# Tuning a minibinder against YybR

The target is the putative HTH-type transcriptional regulator YybR, or possibly one domain of it: MKPNTDIICVKSLKKIMEIFGGKWSFLIMGELHDGAKRFNEMNRNLGISTKALSDALKSLEANGIITRTVYPTSPVTVEYSLTEKGRDFEQVFIEMRNWGMKWLKNDI

The starting binder has 76 residues: PSDIEIKIELLQQLIDSFEDSLEYVLDELEEIDASGADDGGDGRMSKAKLKTLRRDLRAFIAIFKEWKRELEEQLQ

Predicted structure:
Amino acid sequence: MKPNTDIICVKSLKKIMEIFGGKWSFLIMGELHDGAKRFNEMNRNLGISTKALSDALKSLEANGIITRTVYPTSPVTVEYSLTEKGRDFEQVFIEMRNWGMKWLKNDI
Amino acid sequence: PSDIEIKIELLQQLIDSFEDSLEYVLDELEEIDASGADDGGDGRMSKAKLKTLRRDLRAFIAIFKEWKRELEEQLQ
């Protein structure tokens, strides 16, 4: 009997949903694509409440997608950036988009 | 529920979330068009970036819908 290796695991799909189940997660990854940004930069670009952005950033950090770096400036400077895991996950989305554009072009 | 049913529900939640993000992007593009500017102004996202997000979000929604349809066929 051969193991079943061709199905999407529920655990994997639940993890994807945990990371991207919020309205802002995909947009925040787009904000950080080109480098680290401060909270106020992202908040200004997205035009959302500080609470909404703070909650989304905490979730992405908890999932290892972004990291928060604190610099000892006056006042203290905080920057957010994609981790290696976050950049790898971004590449998964690029490949999915390419697949969708090739095979689902009538729906895009 | 079966594993297939769980996957269908999770895919629907992803579709809903990405459609919410697309609505935000479409609203921002409409505001830029109404103002006549080429960018978001005052530090908001550019029209070019919003168009890229729109295209990508539509592609992902289409992908999630296709995967959901395939799983629904397996229930028959």
């Amino acid at each position: 009997m051969k193991p079943n290796t061709d199905i999407i695991c529920v655990k994997s799909l639940k993890k994807i949903m945990e990371i991207f189940g919020g309205k802002w997660s995909f947009l925040i990854m787009g904000e950080l694509h080109d480098g680290a940004k401060r909270f106020n930069e992202m908040n200004r670009n997205l035009g959302i409440s500080t609470k909404a952005l703070s909650d989304a950033l905490k979730s992405l950090e908890a999932n290892g997608i972004i990291t928060r770096t604190v610099y000892p400036t006056s006042p203290v400077t905080v920057e957010y950036s994609l981790t290696e895991k976050g950049r790898d996950f971004e590449q998964v989305f690029i490949e999915m988009r390419n697949w969708g554009m090739k095979w689902l072009k009538n729906d895009i | 529920p079966s594993d297939i049913e769980i996957k269908i529900e999770l895919l629907q939640q992803l579709i809903d979330s990405f459609e919410d993000s697309l609505e935000y992007v479409l609203d921002e593009l409409e505001e830029i068009d109404a103002s006549g500017a080429d960018d978001g102004g005052d530090g908001r996202m550019s029209k070019a970036k919003l168009k890229t997000l729109r295209r990508d979000l539509r592609a992902f929604i289409a992908i999630f819908k296709e995967w959901k349809r395939e799983l629904e066929e397996q229930l028959q």

The binder consists of two helices joined by a loop. Helix 1 runs along the target from I8 to L27, the loop passes near target L46 and G47, and helix 2 covers target F26 and the stretch from F93 to D107. The site is largely hydrophobic, with charged residues such as E31 and R97 around it.

All structures and binding changes here are computed predictions, not experimental observations. Each mutant is built on the best design so far, called the baseline, and compared with it. Mutations always refer to the binder.

## Helix 1 and the target's N-terminal stretch

K7W+Q13F is predicted to bind much more weakly than the starting design. In the baseline, binder K7 hydrogen-bonds to the backbone of target I8 and lies against C9, V10 and L13, while binder Q13 rests on target M17. The mutant cannot be placed reliably on the target, so there are no new contacts to inspect. Aromatic rings may seem natural on a greasy surface, but they need room, and tryptophan may be unable to reproduce lysine's hydrogen bond. Either mutation could be responsible.

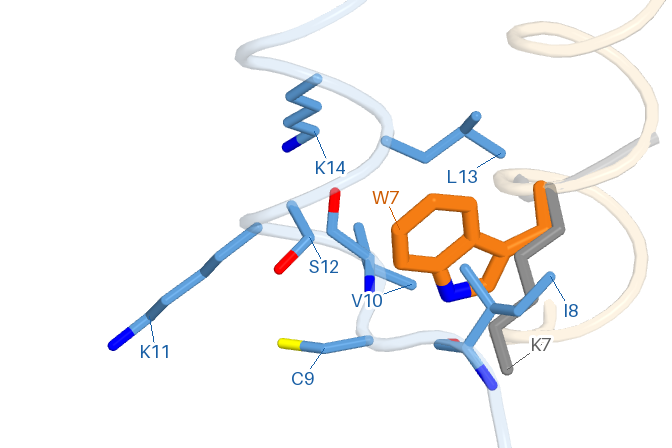
K7W near target I8, C9, V10 and L13, with the mutant laid onto the baseline pose; the old side chain is gray, the new one orange and the target's residues blue. These views use one predicted model apiece and draw its polar contacts as dashes; the discussion ignores those that don't recur across predictions.

For D3L+S17D, predicted affinity is lower. Binder L3 keeps the contact with target V10 and adds D6. Binder S17 hydrogen-bonds to the backbone of target F20, G21 and G22, whereas aspartate bonds only to G22, and binder K7 also loses its bond to target I8. A serine hydroxyl can both donate and accept hydrogen bonds, while a charged aspartate only accepts. That may make it a poorer partner for this backbone, though the two mutations are not tested apart.

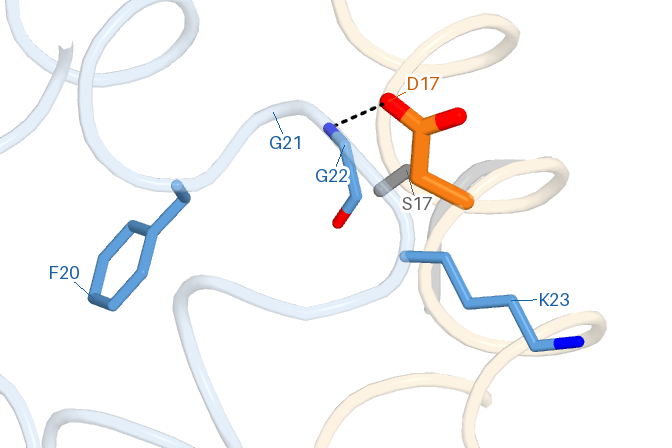
S17D beside target F20, G21, G22 and K23.

L14K+D42Q is expected to hurt binding severely. Binder L14 sits among target I16, M17 and F20, while binder D42, in the loop, only grazes target R44. No dependable complex emerges for the mutant. The lysine is the likelier cause, since burying a charge among nonpolar side chains strips it of water without offering a partner.

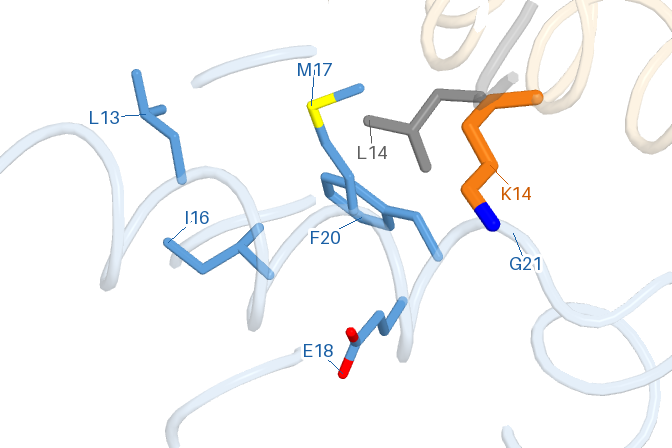
L14K among target L13, I16, M17 and F20.

On its own, K7D is predicted to weaken binding sharply. The model no longer settles on a binding mode, and here one mutation accounts for it. Lysine's long hydrocarbon stem can lie along target C9, V10 and L13 while its amino group donates a hydrogen bond to the I8 backbone. Aspartate is short and oppositely charged, and probably does neither job.

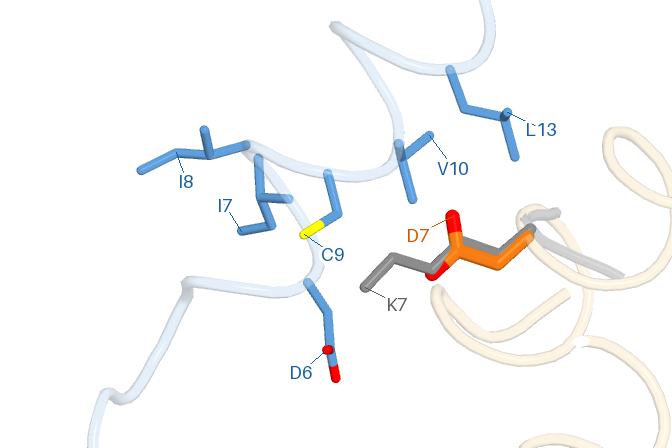
K7D next to target I8, C9, V10 and L13.

## The loop and the helices on either side

R44W+A59L is predicted to bind more weakly. Binder R44 touches target G47, and tryptophan instead spreads over L27, G30, E31 and L46. In helix 2, A59 just brushes target R97 and I108, while leucine presses against both and reaches G100 and M101. Meanwhile, helix 1 loses the bond from K7 to target I8 and the packing of L11 on target L13. The added bulk may shift the binder, so a local gain needs to be checked against the whole interface.

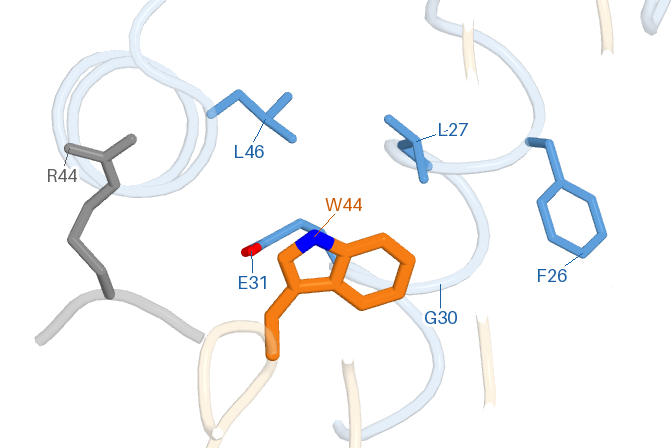
R44W with target L27, G30, E31 and L46, the old binder laid onto the new pose.

Predicted affinity is also lower with D20E+A62S. Both positions keep their partners, binder 20 against target K23 and binder 62 against target D107, and neither gains a salt bridge or hydrogen bond. Elsewhere, binder L53 loses contact with target F26. That loss may contribute, but the contacts offer no clear explanation.

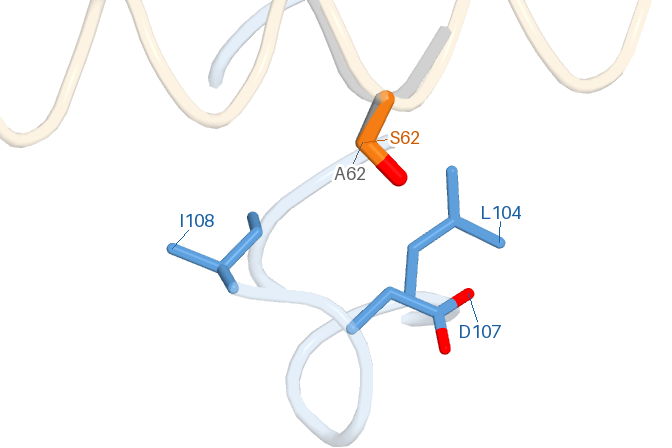
A62S near target L104, D107 and I108.

K7M+Y24Q is predicted to weaken binding greatly. Besides changing K7, it removes binder Y24, which lies on target W24 and L27 and hydrogen-bonds to the backbone of L46. The mutant's position on the target is uncertain. Methionine resembles the stem of lysine but lacks its donor, and glutamine offers polar groups without a broad ring, so either could be costly.

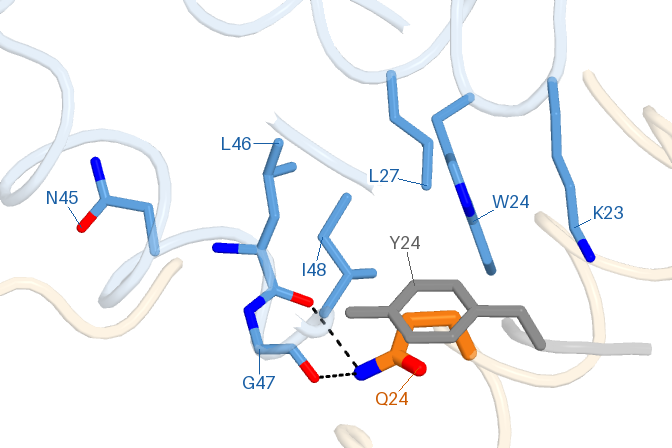
Y24Q beside target W24, L27 and L46.

With K7L+S21D, predicted affinity is far lower. The baseline uses binder K7 and S21 to hydrogen-bond to the target backbone, at I8 and K23 respectively, and the mutant yields no trustworthy arrangement. Leucine's side chain cannot form such a bond, and aspartate cannot donate one as serine does. Tryptophan, aspartate, methionine and leucine at position 7 all accompany large predicted losses, although only aspartate is tested alone.

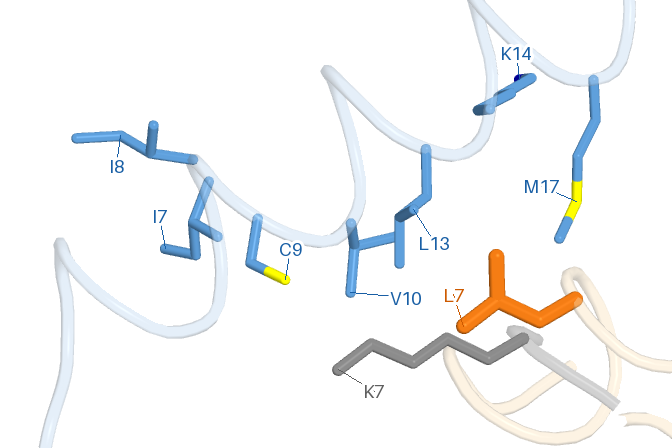
K7L against target I8, C9, V10 and L13.

Y24F+A59G is expected to hurt binding. Binder F24 stays on target W24 and L27 and reaches I48, but the hydrogen bond to L46 disappears along with the hydroxyl. Binder G59 makes no lasting contact, and packing is lost between binder L11 and target L13, and between binder L53 and target F26. The missing hydroxyl is one plausible cause, and glycine's tendency to loosen a helix is another.

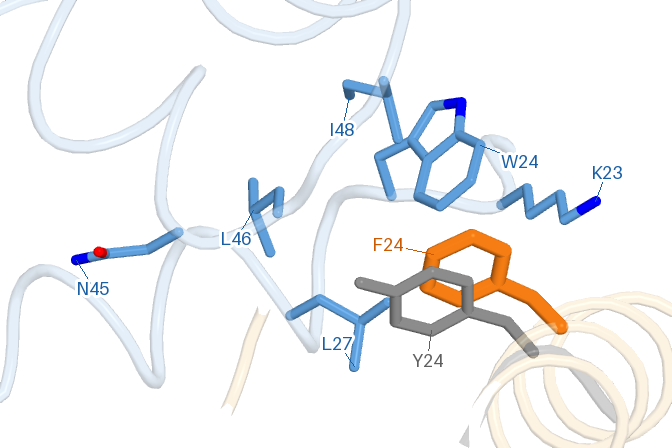
Y24F with target W24, L27, L46 and I48.

R44L+E66R is predicted to bind far more weakly. In the baseline, binder R44 meets target G47 and binder E66 meets target L104. The mutant has no reliable placement, and such modest contacts do not explain so large a change. Reversing the charge at 66 or altering the loop's shape could matter.

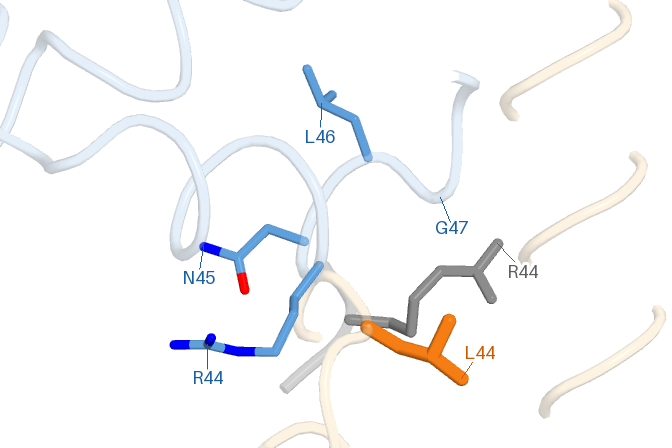
R44L near target R44, N45, L46 and G47.

The single mutation M45F is predicted to weaken binding. Binder M45 lightly touches target E31, N45 and L46. Phenylalanine makes firmer contact with E31 and L46, but the salt bridge from binder K49 to target E31 is lost. The rigid ring may disturb that charged pair, gaining packing at the price of a more useful interaction.

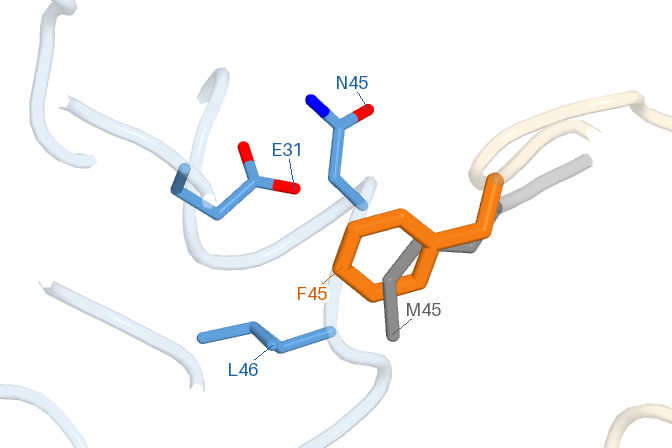
M45F beside target E31, N45 and L46.

For S21E+I63S, predicted affinity drops steeply. Binder S21 bonds to the backbone of target K23, and binder I63 nestles against target M96, W99, G100 and L104. The model finds no convincing complex for the mutant. Glutamate may be too large and charged for the first spot, and serine too small and polar for the second. The starting design remains the baseline.

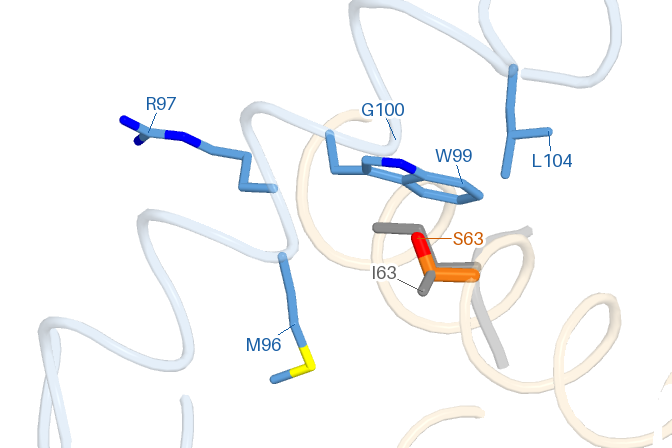
I63S facing target M96, W99, G100 and L104.

## Helix 2 and the surface around target F26 and M96

L57A is predicted to bind more tightly. Alanine still touches target F26, as leucine does, and the other changes occur farther away. Binder Y24 now packs against target L46, binder M45 settles on target E31, and binder K49 gains a salt bridge to target D34, while binder L53 gives up target L27. The smaller side chain may let this end of the binder seat itself better. L57A joins the baseline.

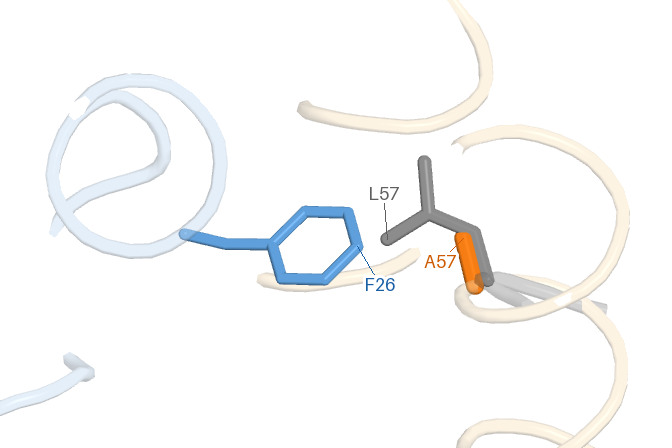
L57A next to target F26.

Adding R55V+I63V is predicted to strengthen binding. Binder R55 lies close to target R97, putting two positive charges together, and valine removes that pairing while only skimming R97 and M101. At binder position 63, valine keeps target W99 and L104 but loses M96 and G100 in this model. Relief of repulsion is an appealing explanation, although neither mutation is isolated. Valine, unlike the earlier serine, also keeps position 63 hydrophobic. Both mutations are carried forward.

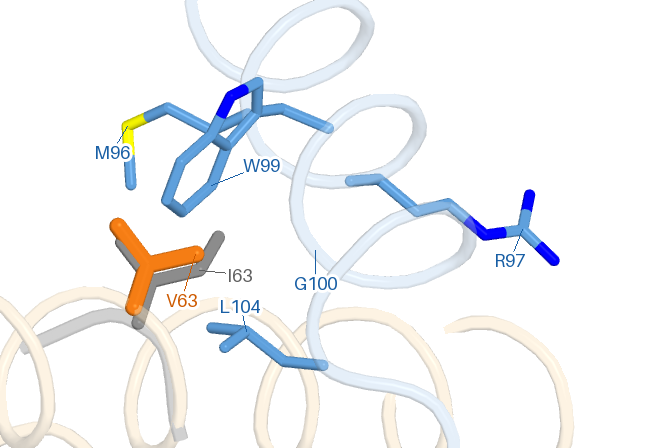
I63V against target M96, W99, G100 and L104.

On this baseline, L14M+F60M gives lower predicted affinity. Binder M14 retains target I16 and M17 and adds F20, but binder L10 loses its contact with M17. Binder M60 keeps target F93, M96 and R97 while letting go of F26. Methionine is flexible and pays an entropic price when held in place, which may count against it at either position. Neither mutation is kept.

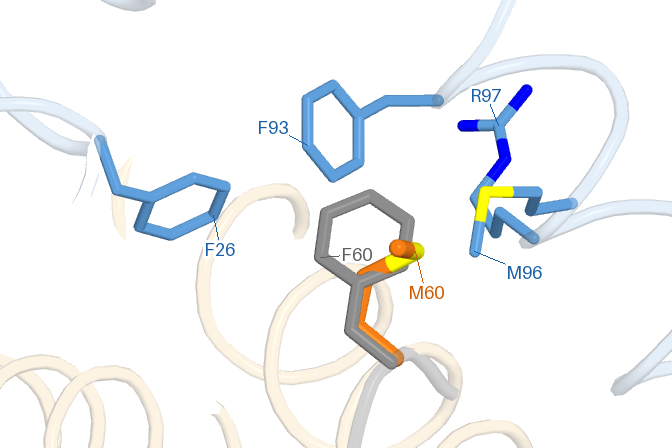
F60M among target F26, F93, M96 and R97.

D42G+F60I is expected to help binding. Binder position 42 has no stable target contact before or after. Isoleucine at 60 keeps target F93 and M96 and gives up F26 and R97, so losing F26 is unlikely by itself to explain the methionine mutant's result. Binder W67 gains target P3, while binder S21 loses target F26 and binder V63 loses target L104. A compact side chain may fit better, or glycine may relax the loop, but the contacts do not settle it. Both mutations enter the baseline.

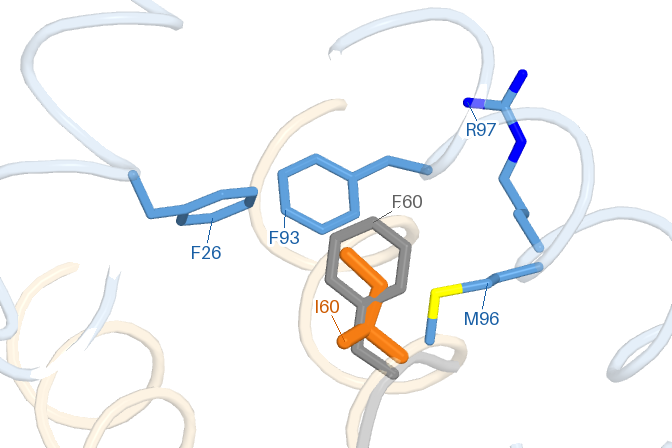
F60I with target F26, F93, M96 and R97.

## The whole interface

The best design combines D42G, R55V, L57A, F60I and I63V. It has a confidently modelled interface and is predicted to bind much more tightly than the start.

Its sequence is: PSDIEIKIELLQQLIDSFEDSLEYVLDELEEIDASGADDGGGGRMSKAKLKTLRVDARAIIAVFKEWKRELEEQLQ

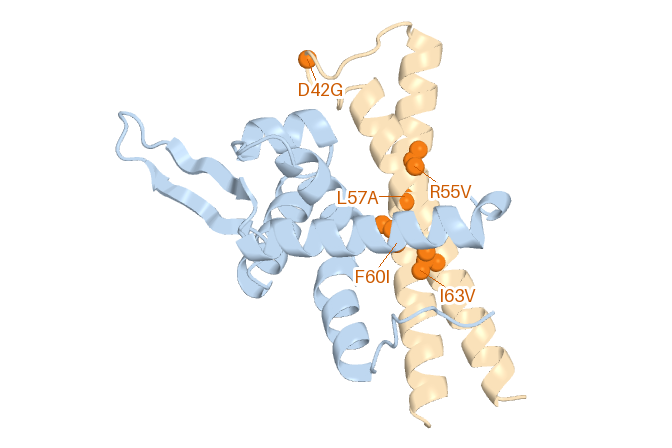
The final complex, with the target pale blue, the binder pale orange and the side chains that differ from the start as orange spheres.

On helix 1, the predictions favor keeping lysine at binder position 7, where it both packs and bonds to the target backbone. That is the clearest requirement. Paired mutations also support leucine at 14 against target I16 and M17, small serines at 17 and 21 along the backbone from target F20 to K23, and tyrosine at 24, with its ring on target W24 and L27 and its hydroxyl toward L46.

On helix 2, they favor modestly sized nonpolar side chains: alanine at 57 against target F26, isoleucine at 60 against target F93 and M96, and valine at 63 against target M96 and W99. Charges are best matched to their neighbors, with binder K49 facing target E31 and D34, binder D56 facing target R97, and a neutral residue at 55.

The predictions argue against putting charge into the hydrophobic patch at 14, replacing the serines with acids, making position 63 polar, or adding bulky rings to the loop. This target appears to reward preserved backbone hydrogen bonds and a good overall fit more than extra contact at any one position.